Tuning a nanobody against Mycobacterium HicB

The target is HicB from Mycobacterium, annotated as a pilus assembly protein; the sequence used here may cover just one domain.

Target sequence: MNRYTFRVEWCSECHEYLARCLELPFLTERAPAAQRAVALVTKAVELHLKACREEGRDAPPPLTERGYSGTFVVRTSRALHTRLAIEATEQGVSMNQWVVQQLSGRQPKNSFGELFFD

Starting nanobody (VHH) sequence: QVQLVESGGGLVQPGGSLRLSCAASGFTFSDYAMTWVRQAPGKGPEWIAVIYRKGTVYRTDSTKGRFTISRDNAKNTLYLQMTSLKPEDTALYYCAKIGDGGSADEYRGPGTQVTVSS

The predicted pose of the binder on its target:
Amino acid sequence: MNRYTFRVEWCSECHEYLARCLELPFLTERAPAAQRAVALVTKAVELHLKACREEGRDAPPPLTERGYSGTFVVRTSRALHTRLAIEATEQGVSMNQWVVQQLSGRQPKNSFGELFFD
Amino acid sequence: QVQLVESGGGLVQPGGSLRLSCAASGFTFSDYAMTWVRQAPGKGPEWIAVIYRKGTVYRTDSTKGRFTISRDNAKNTLYLQMTSLKPEDTALYYCAKIGDGGSADEYRGPGTQVTVSS
């Protein structure tokens, strides 16, 4: 079990499903059925990992297991920084809370999608 | 610094064969996995095969075993032997070096055109 992250989507120009592994992006497979495309790319990843072990090379860690702290630095323009500071003050929240709210609000699955209304 | 130059493409009839070559320089060829990728007009790139530094090979299922990747470390050269060529194989074929993190990033050649038609 490699615990890697896979994407599969329909490729209209190819008339097939395209599956890929996010940790090993050169490994892509195509198939008429999505399940087949995922099965093919999963096998390719397992063989790649086997080759890494035999050659003494490290494989990339799974994206979900890289130990992200939840803390990181963002470098922005002075204008954006000022706007966020003013907005956070208006909303009565910390800058951090305001930024996190804006980043979370970009997901259309939230019931409050009006935040992206023009 | 890193240079990859493909050759051996051309016009070939259906059912024919071609051998593509990729001459490598600017890095220690024998230390890296190498891959072939193709791109047909109007389609995204399609990974074909990879050969690891100790000779292990993995090939995409889509070519149905008609293409064979190999390497000659003494000549710093990667090969793709193509047989039973079909019009669907018409594409720009290029080689790439796979980096230590598993990416086939910016280190690829300009490619060689293979055209399969009557």

The site on HicB includes a helical face from Arg36 to Glu55, a short strand from Thu28 to Arg30, and loop residues such as Leu24, Phe26, Leu27 and Arg57. It mixes hydrophobic and charged side chains.

Nothing here is measured in a lab: both the structures and the effect of each mutation are computed predictions. Residues are numbered sequentially along each chain, without an antibody numbering scheme. Each design makes one mutation in the baseline, the best nanobody so far.

Lys54Ser shortens a CDR2 lysine whose contacts are unknown, since the starting nanobody cannot be placed reliably on HicB. Does it make the predicted association less stable? Yes, and the starting sequence remains the baseline. The variant's position is also uncertain, so there are no contacts to explain the loss.

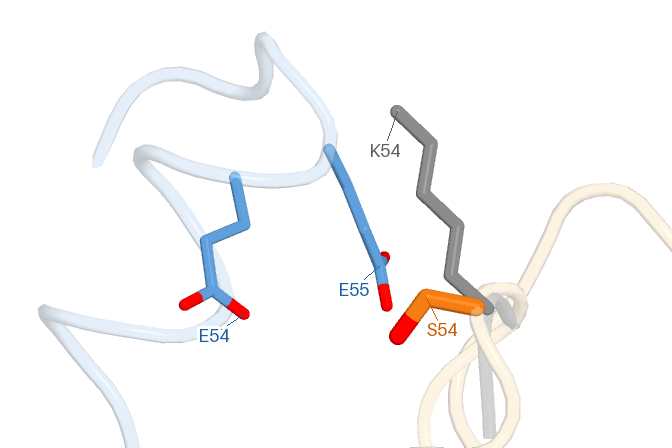
Lys54Ser, with the old side chain in gray, the new one in orange, and target residues Glu54 and Glu55 in blue. Dashes in these pictures mark polar contacts in a single prediction; the text goes by what most predictions agree on, which may be fewer bonds.

Arg59His changes another CDR2 residue with no assignable contacts. What does it do to predicted binding? It improves it, and this design becomes the baseline. The nanobody now has a position that can be interpreted, yet His59 makes no consistent contact with HicB. The benefit of replacing the long, positive arginine may therefore be indirect.

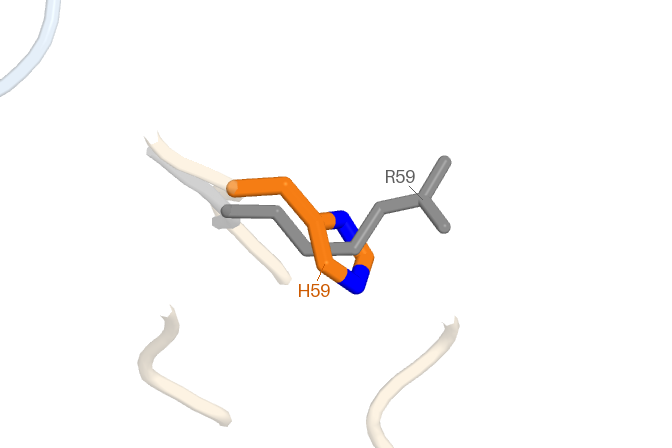
Arg59His, with no target residue near enough to be drawn.

Tyr58Phe removes the hydroxyl from a CDR2 tyrosine that hydrogen-bonds to target Glu29 and the backbone of target Leu40, and rests against target Glu29, Lys43, Ala44 and Leu47. Is predicted binding worse or better? Far worse, and the mutation is dropped. The complex loses its defined arrangement. Phenylalanine keeps the ring but cannot make those hydrogen bonds, which suggests that a rigid ring at this spot needs its polar anchor.

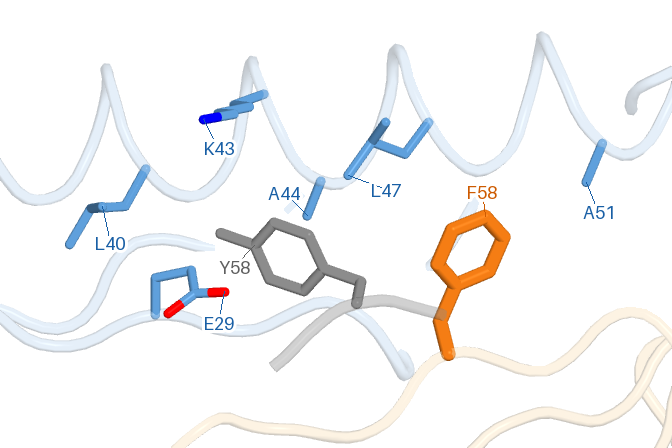
Tyr58Phe among target Glu29, Leu40, Lys43, Ala44, Leu47 and Ala51.

Arg53Leu replaces a CDR2 arginine that lies against target Glu55 and hydrogen-bonds to it through its own backbone, while also touching the similarly charged target Arg57. Is this deleterious to predicted binding? Yes, severely, so Arg53 stays. No dependable placement remains. Leucine removes a possible repulsion, but the long, positive side chain beside the target's glutamate is probably worth more.

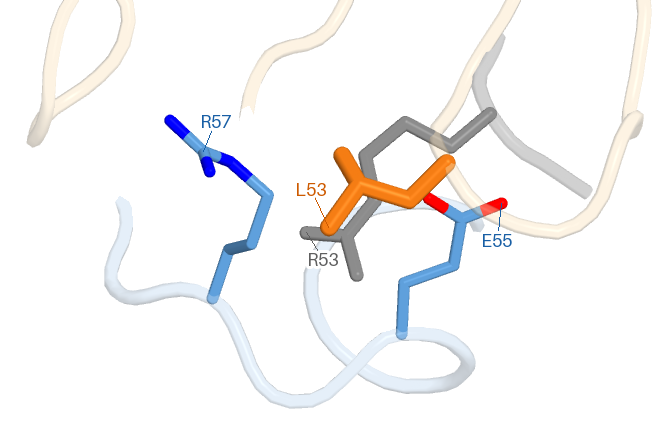
Arg53Leu beside target Glu55 and Arg57.

Gly102Ile adds a side chain in CDR3, where glycine only grazes target Leu24, Pro25 and Phe26. Does it make the modelled association less stable? Yes, and it is set aside. The variant cannot be positioned with confidence. Although the neighborhood is hydrophobic, isoleucine branches right next to the backbone and may restrict a loop shape that glycine allows.

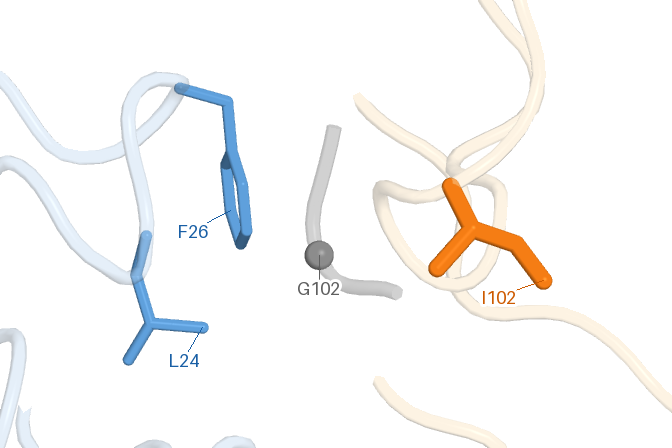
Gly102Ile laid onto the earlier design's pose, near target Leu24 and Phe26.

Gly102Leu alters the same glycine, with its faint contacts to target Leu24, Pro25 and Phe26. What is the effect on predicted binding? Essentially none, and the baseline keeps glycine. Leu102 settles against target Leu24, His48 and Pro60. Branching farther from the backbone may make leucine easier to accommodate than isoleucine, but the added packing brings no net gain.

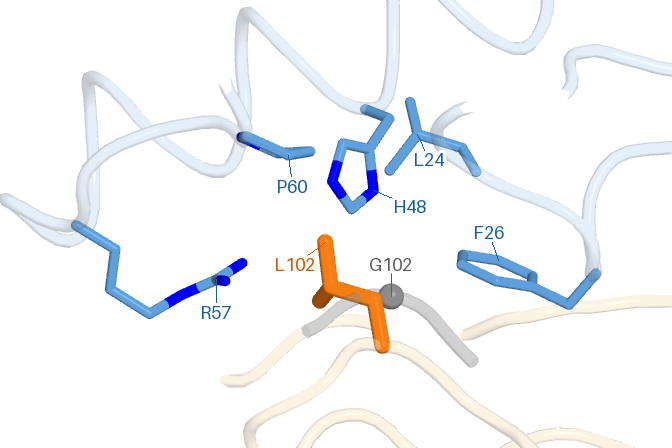
Gly102Leu with target Leu24, Phe26, His48, Arg57 and Pro60.

Tyr58Met puts a flexible, nonpolar chain in place of the CDR2 tyrosine that lies along the target helix and hydrogen-bonds to target Glu29 and the Leu40 backbone. Is binding expected to be worse or better? Better, and Met58 joins His59 in the baseline.

The nanobody shifts, and Met58 now sits against target Leu47 and His48. Binder Trp47 gains a hydrogen bond to target Glu29, while target Glu55 gains packing from binder Tyr52 and a hydrogen bond from the backbone of binder Thr56. In exchange, binder Gly44, Glu46 and Trp47 lose contacts with target Glu13, Arg30 and Phe26, respectively. Since phenylalanine fares so poorly, the likely advantage is a pliable chain that fits the helix in a way a ring cannot.

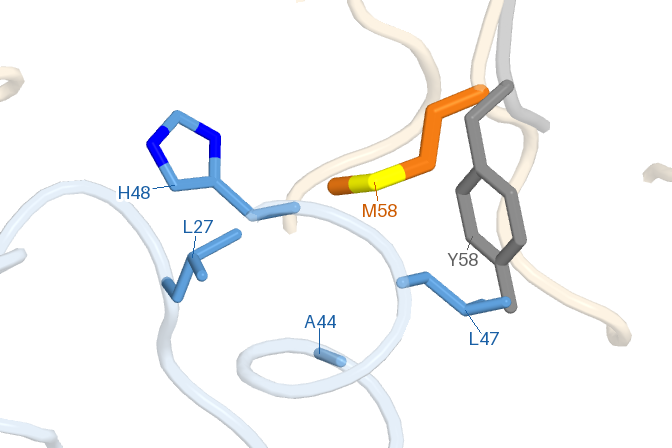
Tyr58Met, with the old binder laid onto the new pose, near target Leu27, Ala44, Leu47 and His48.

Thr56Leu replaces a CDR2 threonine that touches target Ala51 and Glu55 and hydrogen-bonds to that glutamate through both backbone and side chain. Does it harm predicted binding? Yes, so Thr56 is retained. Leu56 keeps only the contact with target Ala51. Losing the polar links to the glutamate is the likely cost.

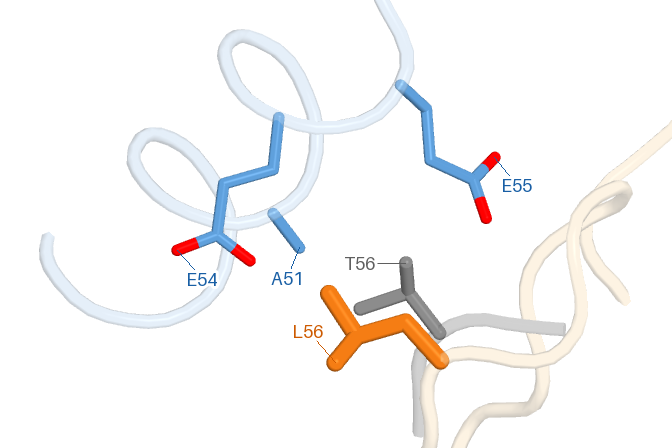
Thr56Leu next to target Ala51, Glu54 and Glu55.

Ser103Arg places a positive charge in CDR3, where serine just brushes target Glu23. Is the computed association less stable? No, stability is about the same, and the baseline is unchanged. Arg103 forms no salt bridge and only skims target Pro25. Elsewhere, binder Trp47 gains contacts with target Thr28 and Glu29, and binder Met58 with target Ala44, but binder Thr56 loses its hydrogen bonds to target Glu55. These changes may cancel out.

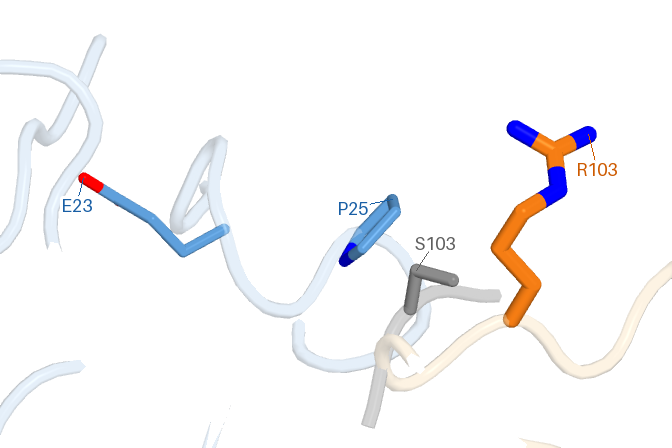
Ser103Arg near target Glu23 and Pro25.

Lys54Tyr replaces the CDR2 lysine, which in this baseline leans on target Glu55, hydrogen-bonds to that residue's backbone, and also bonds to it through its own backbone. Is modelled binding worse or better? Much worse, and lysine stays. The nanobody no longer has a credible position. A bulky, neutral ring is probably a poor substitute for a flexible, positive chain at the acidic end of the helix.

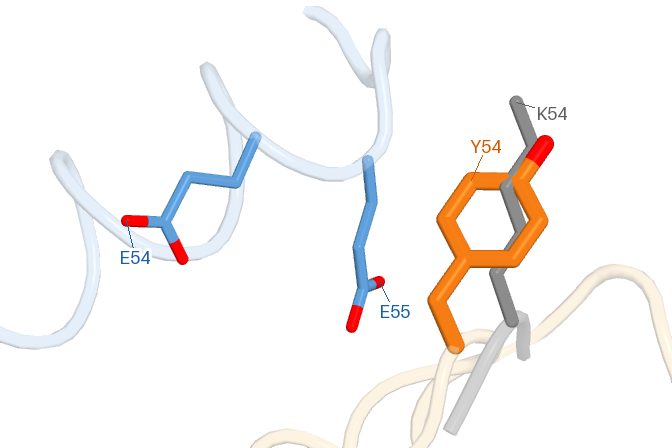
Lys54Tyr beside target Glu54 and Glu55.

Ile98Tyr enlarges a CDR3 residue that rests on target Phe26. Is it deleterious to predicted binding? Yes, strongly, and it is discarded. No reliable complex emerges. Aromatic rings can stack well, but this space may suit a compact aliphatic group and leave no room for a longer ring with a polar tip.

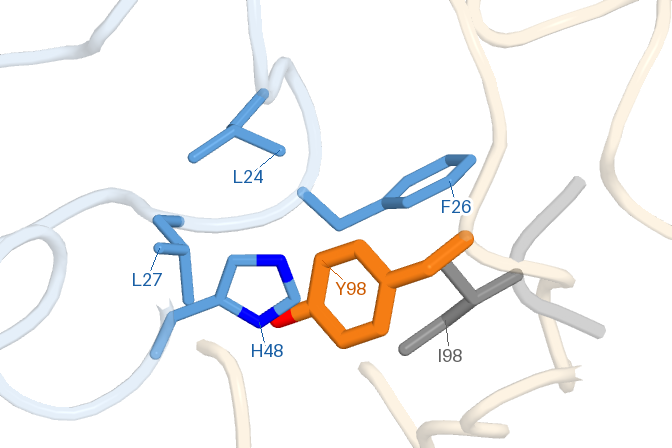
Ile98Tyr with target Leu24, Phe26, Leu27 and His48.

Gly55Pro stiffens CDR2 at a glycine that has only marginal contact with target Glu55. Does it make the predicted association less stable? Yes, by a large margin, so glycine is kept. Pro55 has no lasting contact with HicB, and neighboring binder Thr56 loses a hydrogen bond to target Glu55. Proline probably cannot adopt the backbone geometry that glycine gives this loop.

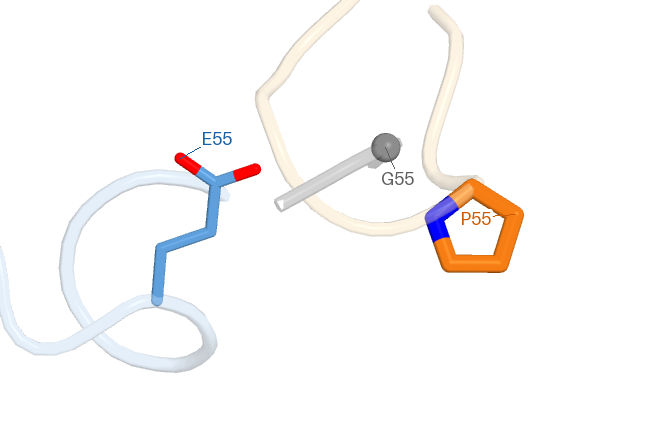
Gly55Pro near target Glu55.

Asp31Gln removes a negative charge from CDR1, where aspartate scarcely reaches target Arg57. What happens to predicted binding? It hardly changes, and Asp31 remains. Gln31 hydrogen-bonds to target Arg57 through its own backbone. Such a bond needs no particular side chain, which may explain the tolerance.

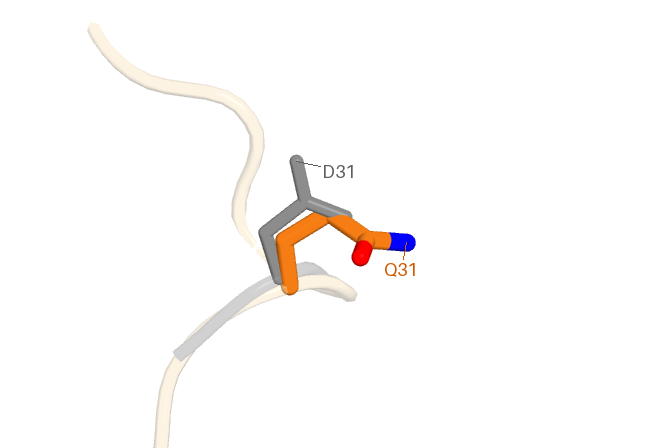
Asp31Gln, with no target residue close enough to appear.

Ala104Pro constrains CDR3 at an alanine lying against target Phe26. Is computed binding worse or better? Better, and Pro104 is carried forward with Met58 and His59.

Proline keeps the contact with target Phe26. Binder Trp47 regains that ring too, and trades its hydrogen bond to target Glu29 for one to the backbone of target Thr28. There are apparent costs: binder Arg38 approaches the like-charged target Arg30, binder Arg53 stops packing against target Arg57, and the backbone of binder Thr56 releases target Glu55. Proline may outweigh these by holding CDR3 in a shape that suits the phenylalanine.

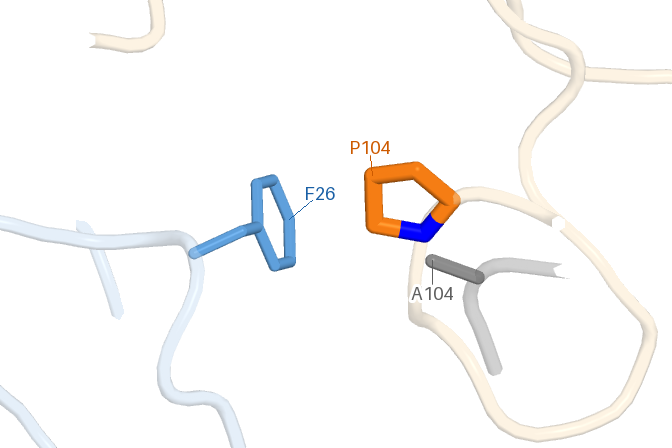
Ala104Pro beside target Phe26, with the old binder laid onto the new pose.

Lys54Thr shortens the CDR2 lysine, which now hydrogen-bonds to the backbone of target Glu54 and, through its own backbone, to target Glu55. Is it detrimental to predicted binding? Yes, and it is not adopted. Thr54 loses both bonds and only brushes target Glu55. With serine, tyrosine and threonine all falling short, lysine's reach and positive charge seem to be what matter.

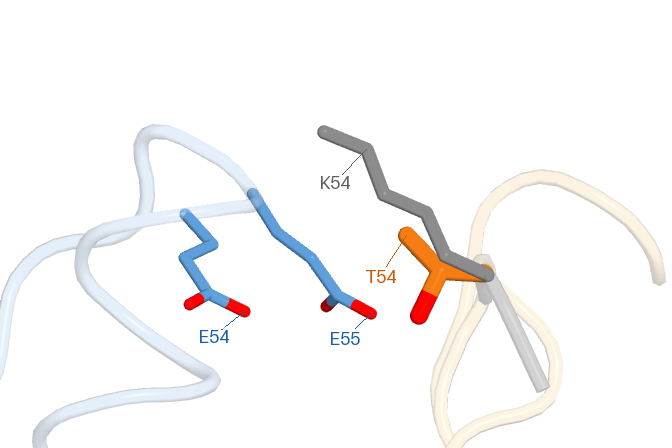
Lys54Thr with target Glu54 and Glu55.

Tyr52Trp enlarges a CDR2 ring that hydrogen-bonds to target His48 and fits against target His48, Ala51 and Glu55. Does it destabilize the modelled association? Yes, greatly, so Tyr52 stays. The nanobody's placement becomes uncertain. Tryptophan lacks the hydroxyl and is wider, and either difference could spoil the fit along the helix.

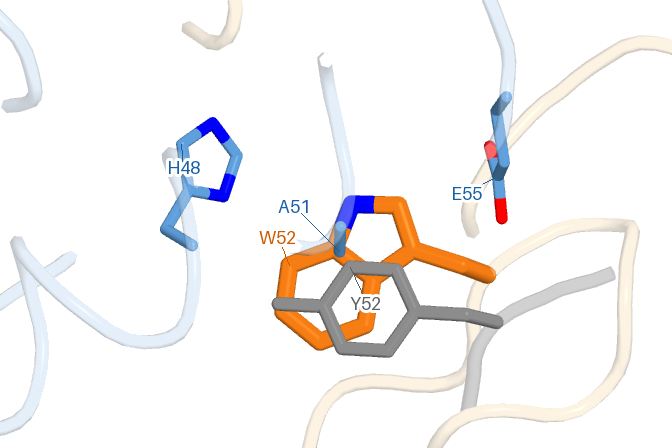
Tyr52Trp near target His48, Ala51 and Glu55.

Gly102Leu returns in a baseline containing Met58 and Pro104, where the CDR3 glycine's backbone hydrogen-bonds to target His48. What does it do to predicted binding here? It impairs it, and glycine is retained. The nanobody shifts and Leu102 finds no stable partner. Binder Trp47 exchanges its contact with target Phe26 and its bond to target Thr28 for a bond to target Glu29. Binder Val50 and Thr56 gain packing on target Phe26 and Ala51, respectively, and binder Arg38 moves away from target Arg30, but this does not compensate. A mutation that was neutral earlier may now cost more because the glycine has acquired a role at the interface.

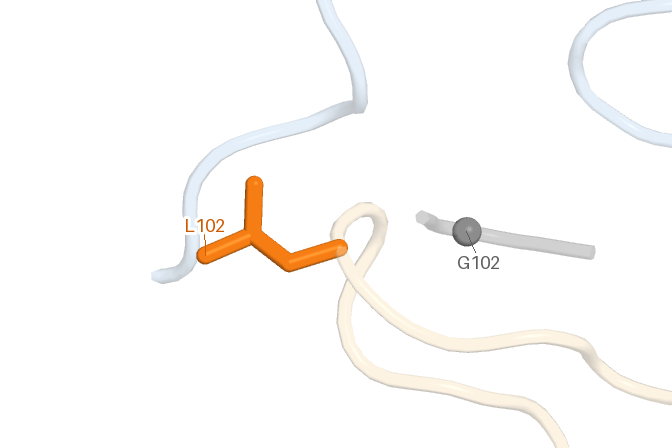
Gly102Leu, with the old binder laid onto the new pose and no target residue near enough to be drawn.

The best design overall combines Tyr58Met, Arg59His and Ala104Pro. It is predicted to bind far better than the starting nanobody, although confidence in its modelled interface is only moderate.

Final sequence: QVQLVESGGGLVQPGGSLRLSCAASGFTFSDYAMTWVRQAPGKGPEWIAVIYRKGTVMHTDSTKGRFTISRDNAKNTLYLQMTSLKPEDTALYYCAKIGDGGSPDEYRGPGTQVTVSS

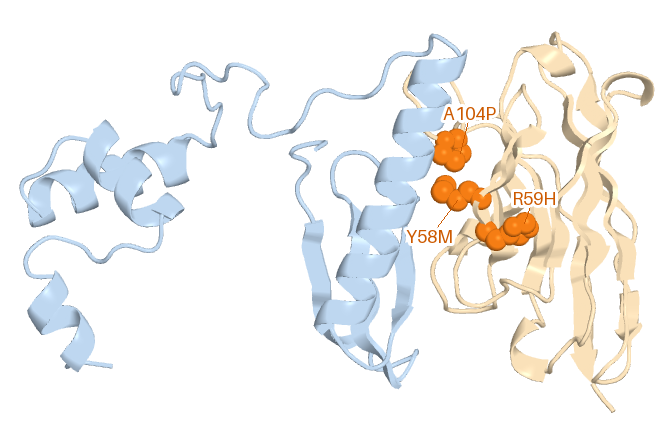
The whole final complex, with the target in pale blue, the binder in pale orange, and the side chains that differ from the start as orange spheres.

Against this target, the predictions favor a CDR2 that follows the helix. That means tyrosine at binder position 52 to bond with target His48, and flexible methionine at 58 against target Ala44, Leu47 and His48. Near target Glu54 and Glu55, they favor long, positive side chains at binder positions 53 and 54, followed by glycine at 55 and a small, polar threonine at 56. Histidine is preferred to arginine at 59, for reasons the contacts do not reveal.

Around target Phe26, the favored binder offers framework Trp47 and compact CDR3 residues, including Ile98 and Pro104, while its Gly102 backbone bonds to target His48. Polar contacts complete the modelled interface, though no mutation tests them: binder Glu46 and Asp100 form salt bridges with target Arg30 and Arg57, respectively, and binder Thr60 and Asp61 hydrogen-bond to target Glu29.

The predictions argue against larger aromatics at binder positions 52 and 98, phenylalanine at 58, neutral replacements at 53 and 54, proline at 55, and bulky hydrophobic groups at 56 and 102.